Target, head decoration protein: MKRDRVEMIVPVDVSADMDAGTILEYDSTNHYYTAYSSGTPVAVLLEDVTAGQSPATAKVLFEGEIDEDDLASTPDEDVKAALRNVGIYVISTTNVNY

Starting design, an 89-residue minibinder: SSERRILPYMQALEAQFFYYIQELEENGEGDEEEVEELYNFAEDLKDMLEDGDFEGFFELMEEFVEEYYFEELQVKFRQVQRLVERAAD

Structure prediction before any mutation:
Amino acid sequence: MKRDRVEMIVPVDVSADMDAGTILEYDSTNHYYTAYSSGTPVAVLLEDVTAGQSPATAKVLFEGEIDEDDLASTPDEDVKAALRNVGIYVISTTNVNY
Amino acid sequence: SSERRILPYMQALEAQFFYYIQELEENGEGDEEEVEELYNFAEDLKDMLEDGDFEGFFELMEEFVEEYYFEELQVKFRQVQRLVERAAD
Repeated sequence: MKRDRVEMIVPVDVSADMDAGTILEYDSTNHYYTAYSSGTPVAVLLEDVTAGQSPATAKVLFEGEIDEDDLASTPDEDVKAALRNVGIYVISTTNVNY
Repeated sequence: SSERRILPYMQALEAQFFYYIQELEENGEGDEEEVEELYNFAEDLKDMLEDGDFEGFFELMEEFVEEYYFEELQVKFRQVQRLVERAAD
């Protein structure tokens, strides 16, 4: 069966710039998605966020495949496992010359 | 587990709800009493997520979307509802 891709526009932390590919956690105090640091990886940012932007929303990946090269940082195996738990699969595509 | 797979969608709904209240407040479209009541609903939603009461969360959200017609929130609510039903298989 084909793997579903789920993207949503959701509230995000605009206190600082975030690059597309930033792995996200949910901030339950401020009720938005913010850069993963100490919480649980649950999503991946799909577009750049500029500090102070309005609207404070952005497109975010909730399920599907994402190339490791498209992530803003290299996830370790624990982060990859957490993303897999929510249906996000980090894949590796090798650039090959003929 | 299915709870791990649906939690991010539940959080996205909660986030959208808080964002809606903040927009209403900033635009001056709700009076002070109405905004206060909405924040009370938001606190109940937060508590339900913390307790893992996803059924109560959906009941409260459905009650809200029927009373306060806000197209973006209603669309997201139905999307999450379908995703949760899929994960329950």

The site lies mostly on the target's strands, where Val6, Met8, Val10, Pro11, Tyr26, Tyr33 and Phe62 offer nonpolar surface and Glu63 a negative charge. The binder meets it with helices 1 and 4. Every structure and outcome here is a computer model's estimate, and none is a laboratory measurement. Swaps always refer to the binder.

Step 1 swaps tyrosine 9 to phenylalanine in helix 1. The tyrosine rests against the target's Val6, Met8, Phe62 and Glu63, and hydrogen-bonds to Glu63. What does removing its hydroxyl do?

Prediction: The variant is level with the start in silico and is set aside. Phenylalanine loses Glu63 but keeps the three nonpolar partners, suggesting that the ring matters more than the hydrogen bond.

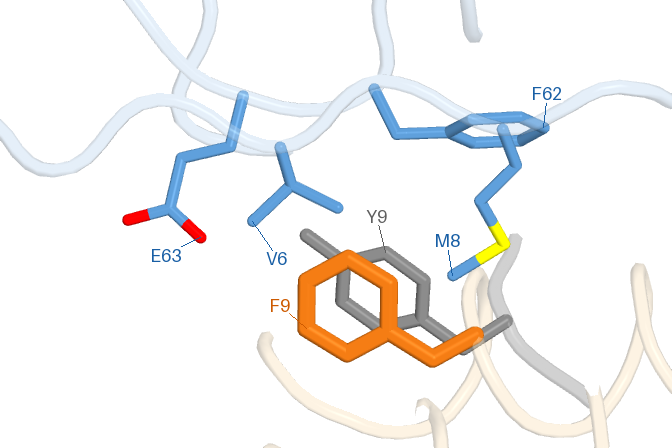
Tyrosine 9 to phenylalanine beside the target's Val6, Met8, Phe62 and Glu63, with the old side chain gray, the new one orange and target residues blue. Dashes in these pictures mark polar contacts in a single prediction; the text counts only contacts that most of the models share.

Step 2 swaps valine 80 to isoleucine and leucine 83 to alanine in helix 4. The valine grazes the target's Met8, and the leucine lies against its Val6. How does the pair fare?

Prediction: Little change in binding is expected, and neither swap stays. Isoleucine settles against Met8 while alanine lets go of Val6, so a gain may offset a loss.

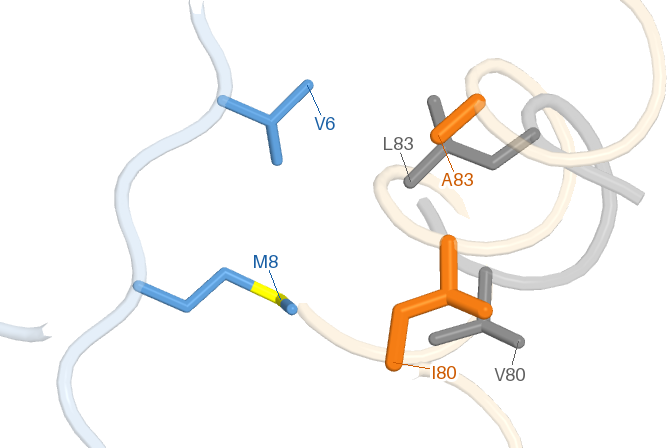
Valine 80 to isoleucine and leucine 83 to alanine, with the target's Val6 and Met8.

Step 3 swaps proline 8 to valine in helix 1. The proline touches the target's Val42, Phe62 and Val86, and its backbone hydrogen-bonds to Tyr33. What follows?

Prediction: The complex is predicted to be about as stable, so proline remains. Valine keeps the nonpolar contacts but not the bond. The binder's Ser1 gains hydrogen bonds to the target's Asn85 while its Tyr9 loses some packing, perhaps an even trade.

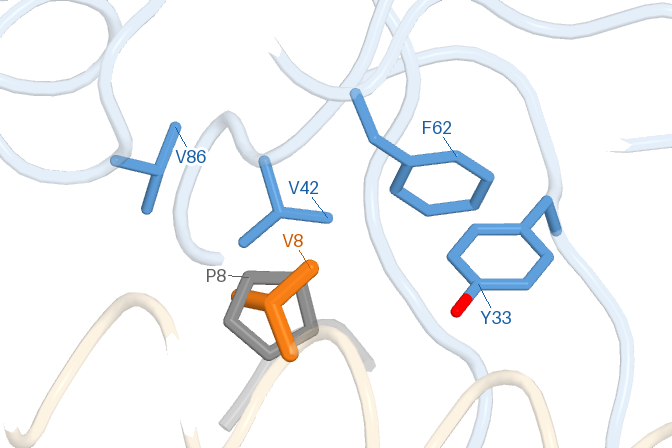
Proline 8 to valine among the target's Tyr33, Val42, Phe62 and Val86.

Step 4 swaps arginine 5 to glutamine and alanine 12 to valine in helix 1. The arginine forms a salt bridge with the target's Glu63. The alanine touches the target's Tyr33 and Phe62, with a backbone hydrogen bond to Tyr33. What is the combined effect?

Prediction: This design outperforms the start in silico and becomes the best design so far. Glutamine gives up the salt bridge and only brushes the target's Asn85. Valine keeps alanine's contacts and also reaches the target's Met8 and Val10. Filling that nonpolar hollow is a plausible reason, though neither swap is tested alone.

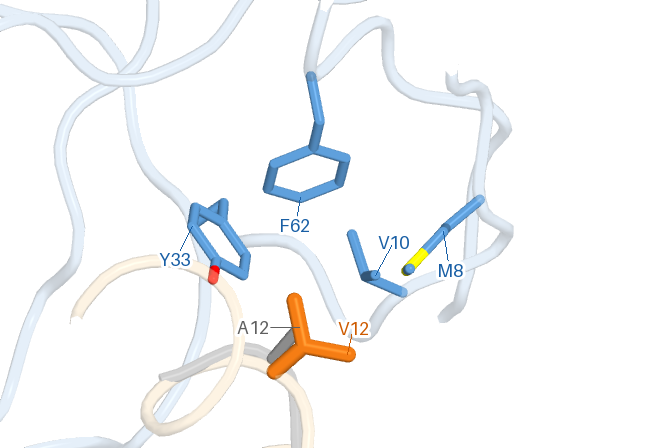
Alanine 12 to valine among the target's Met8, Val10, Tyr33 and Phe62.

Step 5 revisits tyrosine 9 to phenylalanine. The tyrosine still contacts the target's Val6, Met8, Phe62 and Glu63. How does the swap behave in this background?

Prediction: It is expected neither to help nor to hurt, and tyrosine stays. Again only the Glu63 contacts go, including the hydrogen bond, which therefore seems dispensable.

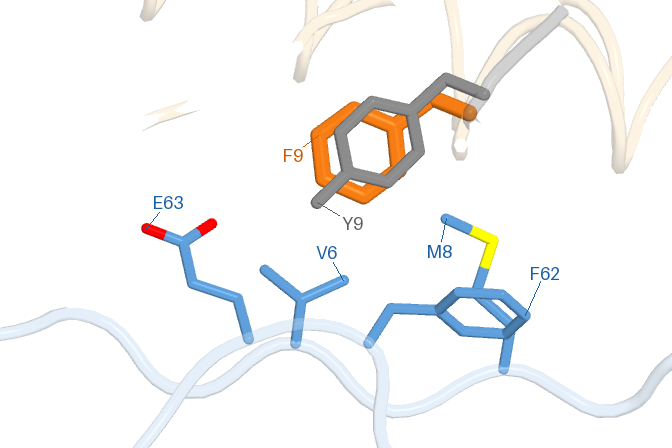
Tyrosine 9 to phenylalanine, with the target's Val6, Met8, Phe62 and Glu63.

Step 6 revisits proline 8 to valine. In the best design so far, the proline packs only against the target's Val86. What does valine do here?

Prediction: The swap is predicted to stabilize the complex and is carried forward. Valine reaches the target's Val42 and Phe62, while the binder's Ser1 and Arg4 engage the target's Asn85. Unlike in step 3, the binder's Tyr9 keeps its packing, which may explain the difference. A swap's value can depend on its neighbors.

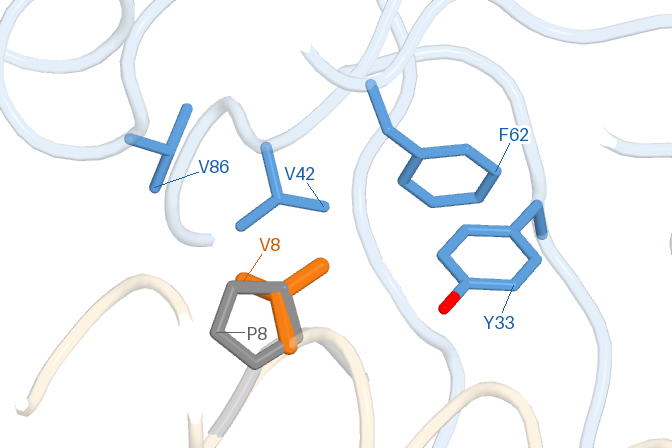
Proline 8 to valine, with the target's Tyr33, Val42, Phe62 and Val86.

Step 7 swaps valine 8 to alanine and, in helix 3, phenylalanine 54 to alanine. The valine lies against the target's Val42 and Phe62, while the phenylalanine has no lasting contact with the target. What comes of two smaller side chains?

Prediction: The result is expected to be a stronger binder, and both swaps join the best design so far. The binder's Ala8 only skims the target's Tyr33 and Val86, and its Ala54 remains out of contact. The contacts do not explain the gain. Alanine's preference for helices might contribute, but neither swap can be singled out.

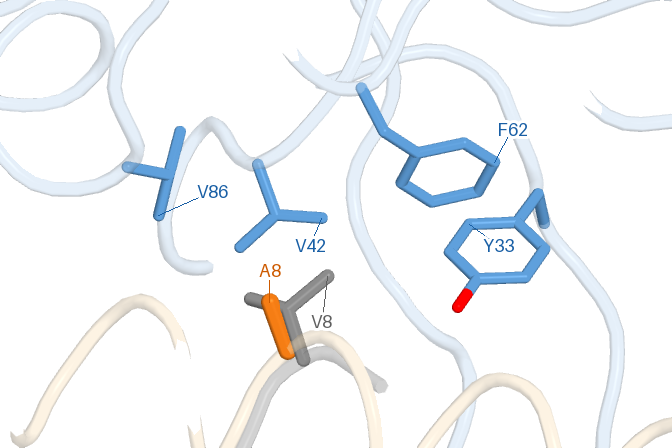
Valine 8 to alanine near the target's Tyr33, Val42, Phe62 and Val86.

Step 8 swaps glutamine 79 to isoleucine in helix 4. The glutamine leans on the target's Met8. How does a branched nonpolar side chain compare?

Prediction: The designs are about even in silico, so glutamine stays. Isoleucine makes no stable contact with the target, suggesting that this touch on Met8 contributes little.

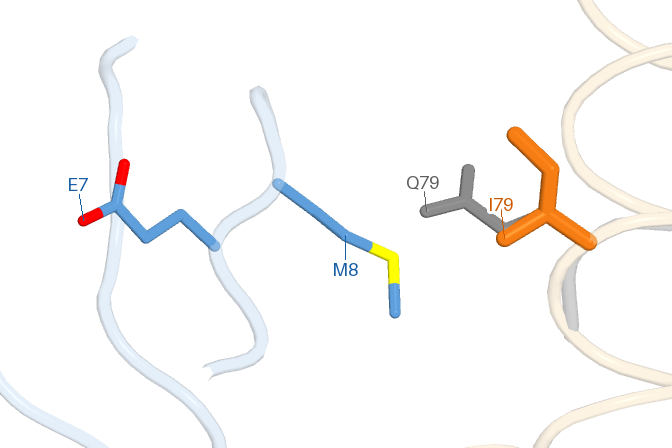
Glutamine 79 to isoleucine beside the target's Glu7 and Met8.

Step 9 swaps valine 12 to arginine. The valine sits against the target's Met8, Val10 and Phe62, with a backbone hydrogen bond to Tyr33. What does a long, charged side chain do there?

Prediction: It is predicted to destabilize the complex greatly and is dropped. Arginine keeps the other contacts but loses Val10, and the binder's Tyr9 loses packing against the target's Val6, Met8 and Glu63. Bulk and charge probably fit this nonpolar hollow poorly and disturb the neighboring ring.

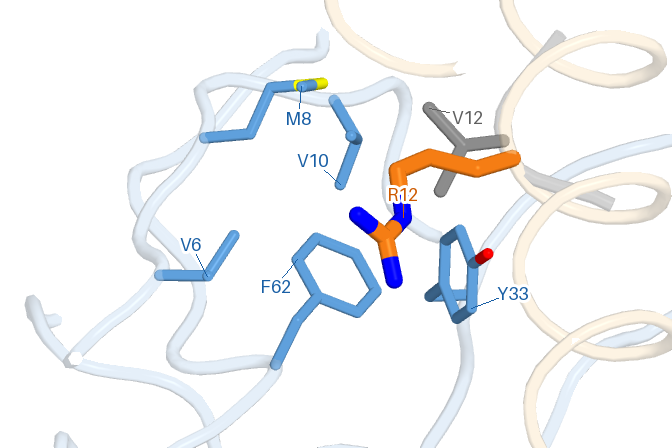
Valine 12 to arginine among the target's Val6, Met8, Val10, Tyr33 and Phe62.

Step 10 swaps phenylalanine 18 to tyrosine and tyrosine 19 to histidine in helix 1. The first touches the target's His31, the second its Pro11 and Thr57. Does the kind of ring matter?

Prediction: Binding is expected to stay much the same, and the pair is not kept. Both new rings keep the old partners, so this end of the helix appears to accept various aromatic side chains.

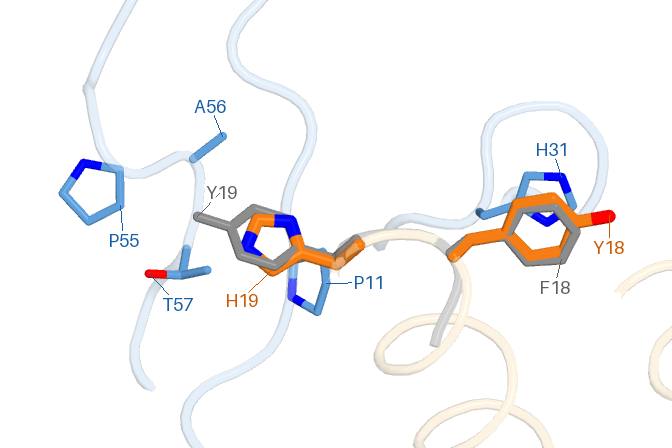
Phenylalanine 18 to tyrosine and tyrosine 19 to histidine, with the target's Pro11, His31 and Thr57.

Step 11 swaps glutamine 11 to valine and glutamate 14 to asparagine in helix 1. Both old residues rest on the target's Tyr26, and the glutamate hydrogen-bonds to it and to the target's His31. How do shorter side chains fare?

Prediction: The variant underperforms by a wide margin in silico and is discarded. Valine still meets Tyr26, but asparagine hardly reaches it. The binder's Val12 and Ala15 also lose backbone hydrogen bonds to the target's Tyr33 and Tyr26. The helix may sit differently, though the cost cannot be assigned to either swap.

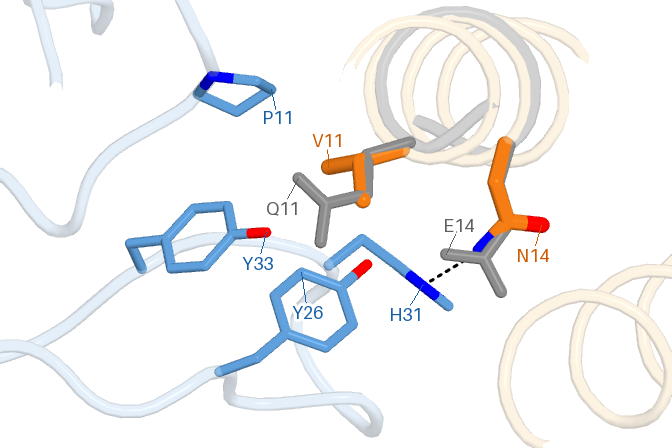
Glutamine 11 to valine and glutamate 14 to asparagine near the target's Tyr26, His31 and Tyr33, with the old binder laid onto the new pose.

Step 12 swaps serine 1 to glycine and glutamate 14 to proline. The serine, in the opening loop, shares a backbone hydrogen bond with the target's Asn85, and the glutamate bonds to the target's Tyr26 and His31. What happens to the complex?

Prediction: Its predicted stability hardly moves, and neither swap is adopted. Glycine barely meets Asn85, proline makes no lasting target contact, and the same two backbone bonds vanish as in step 11. New contacts, such as the binder's Lys46 bonding to the backbone of the target's Ser28, may compensate. Losing the glutamate and those bonds thus seems insufficient to explain step 11.

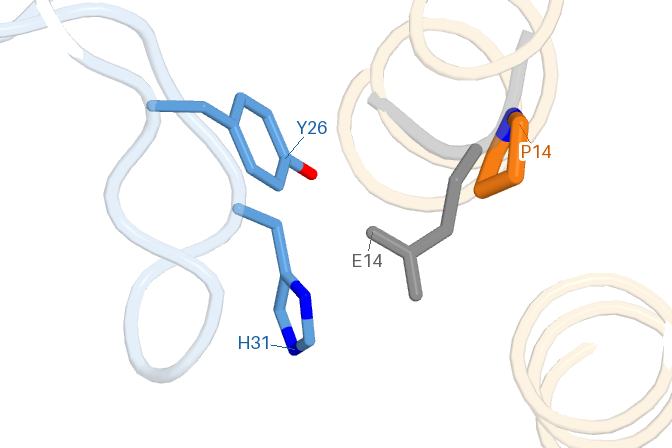
Glutamate 14 to proline beside the target's Tyr26 and His31.

Step 13 swaps valine 12 to threonine and, in helix 4, lysine 76 to alanine. The valine contacts the target's Met8, Val10 and Phe62, and the lysine hydrogen-bonds to the backbone of the target's Ile9. What does this pair do?

Prediction: A much weaker binder is expected, so both swaps are dropped. Threonine adds a hydrogen bond to the target's Tyr33 but loses Val10 and Phe62, and alanine loses Ile9. Polarity in the hollow may be costly, as step 9 suggests, but the missing lysine could matter too.

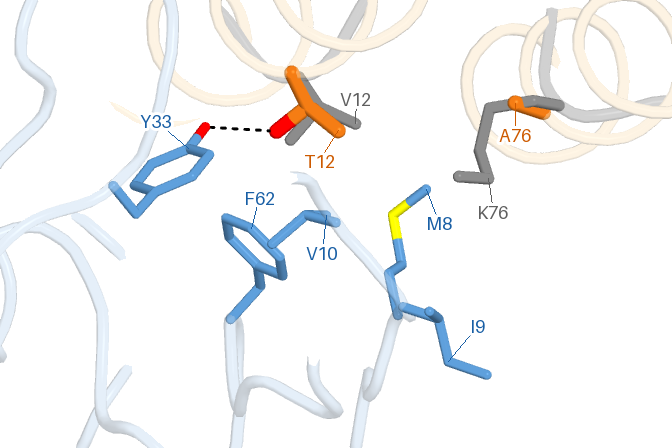
Valine 12 to threonine and lysine 76 to alanine, with the target's Met8, Ile9, Val10, Tyr33 and Phe62.

Step 14 swaps tyrosine 9 to asparagine. The tyrosine covers the target's Val6, Met8 and Phe62 and bonds to its Glu63. How does a small amide compare?

Prediction: The swap is expected to hurt badly and is not kept. Asparagine holds none of these contacts, and the binder's Val12 slips off the target's Val10. Since phenylalanine is tolerated, the lost ring is the likely cause.

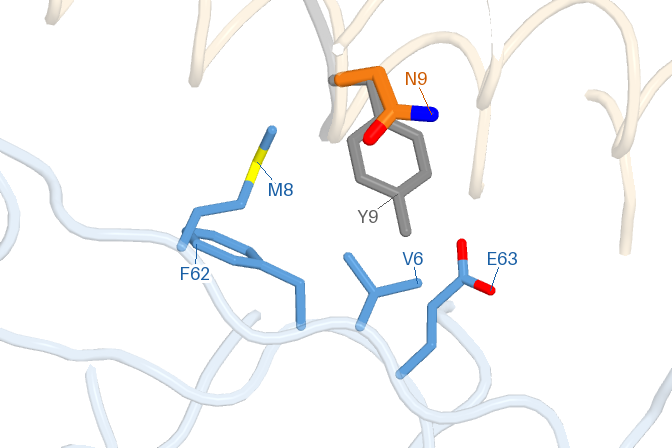
Tyrosine 9 to asparagine near the target's Val6, Met8, Phe62 and Glu63.

Step 15 swaps tyrosine 9 to arginine and tyrosine 19 to phenylalanine. The first spans the target's Val6, Met8, Phe62 and Glu63, and the second touches its Pro11 and Thr57. What is the result?

Prediction: This design falls far behind the best design so far in silico and is set aside. Phenylalanine keeps both partners. Arginine forms a salt bridge with Glu63 but abandons the nonpolar patch. That loss is the likelier cause, suggesting that a charge pair cannot replace the ring's packing.

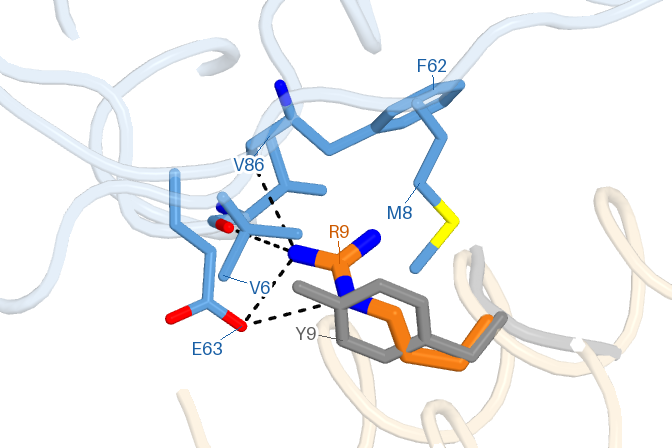
Tyrosine 9 to arginine, with the target's Val6, Met8, Phe62 and Glu63.

Step 16 swaps glutamate 14 to glutamine and lysine 76 to arginine. The glutamate bonds to the target's Tyr26 and His31, and the lysine to the backbone of its Ile9. How do these close relatives fare?

Prediction: No real shift in binding is expected, and neither swap is kept. Glutamine still bonds to Tyr26 and rests on His31, while arginine keeps the Ile9 bond and adds contact with the target's Met8. Similar reach and hydrogen bonding probably preserve both roles.

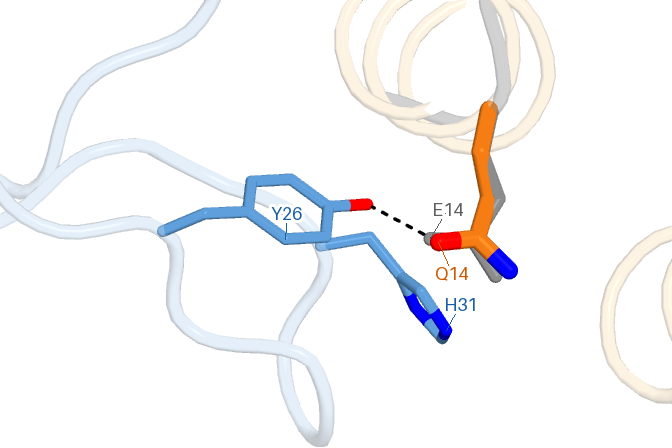
Glutamate 14 to glutamine beside the target's Tyr26 and His31.

The overall best comes from step 7 and carries arginine 5 to glutamine, proline 8 to alanine, alanine 12 to valine and phenylalanine 54 to alanine. It far outperforms the start in silico, and its interface is modelled with confidence.

Final design: SSERQILAYMQVLEAQFFYYIQELEENGEGDEEEVEELYNFAEDLKDMLEDGDAEGFFELMEEFVEEYYFEELQVKFRQVQRLVERAAD

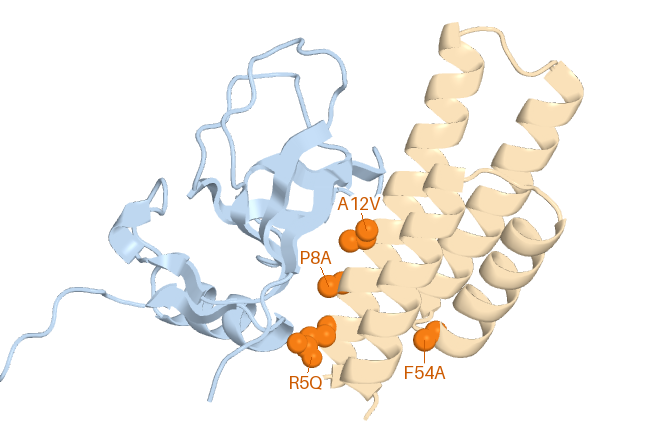
The whole final complex, with the target pale blue, the binder pale orange and side chains that differ from the start as orange spheres.

For this target, the predictions favor a nonpolar core built on binder positions 9 and 12. Position 9 needs an aromatic ring over the target's Val6, Met8 and Phe62, with the hydroxyl optional. Position 12 suits a compact nonpolar side chain such as valine against the target's Met8, Val10 and Phe62. Around that core, the best design has alanine at 8, rings at 18 and 19, and a long basic side chain at 76 reaching the backbone of the target's Ile9. Binder positions 14 and 79 appear more forgiving. The predictions argue against trading the core's packing for polar or charged side chains, even ones that add a hydrogen bond or salt bridge, and against pairing valine at 11 with asparagine at 14.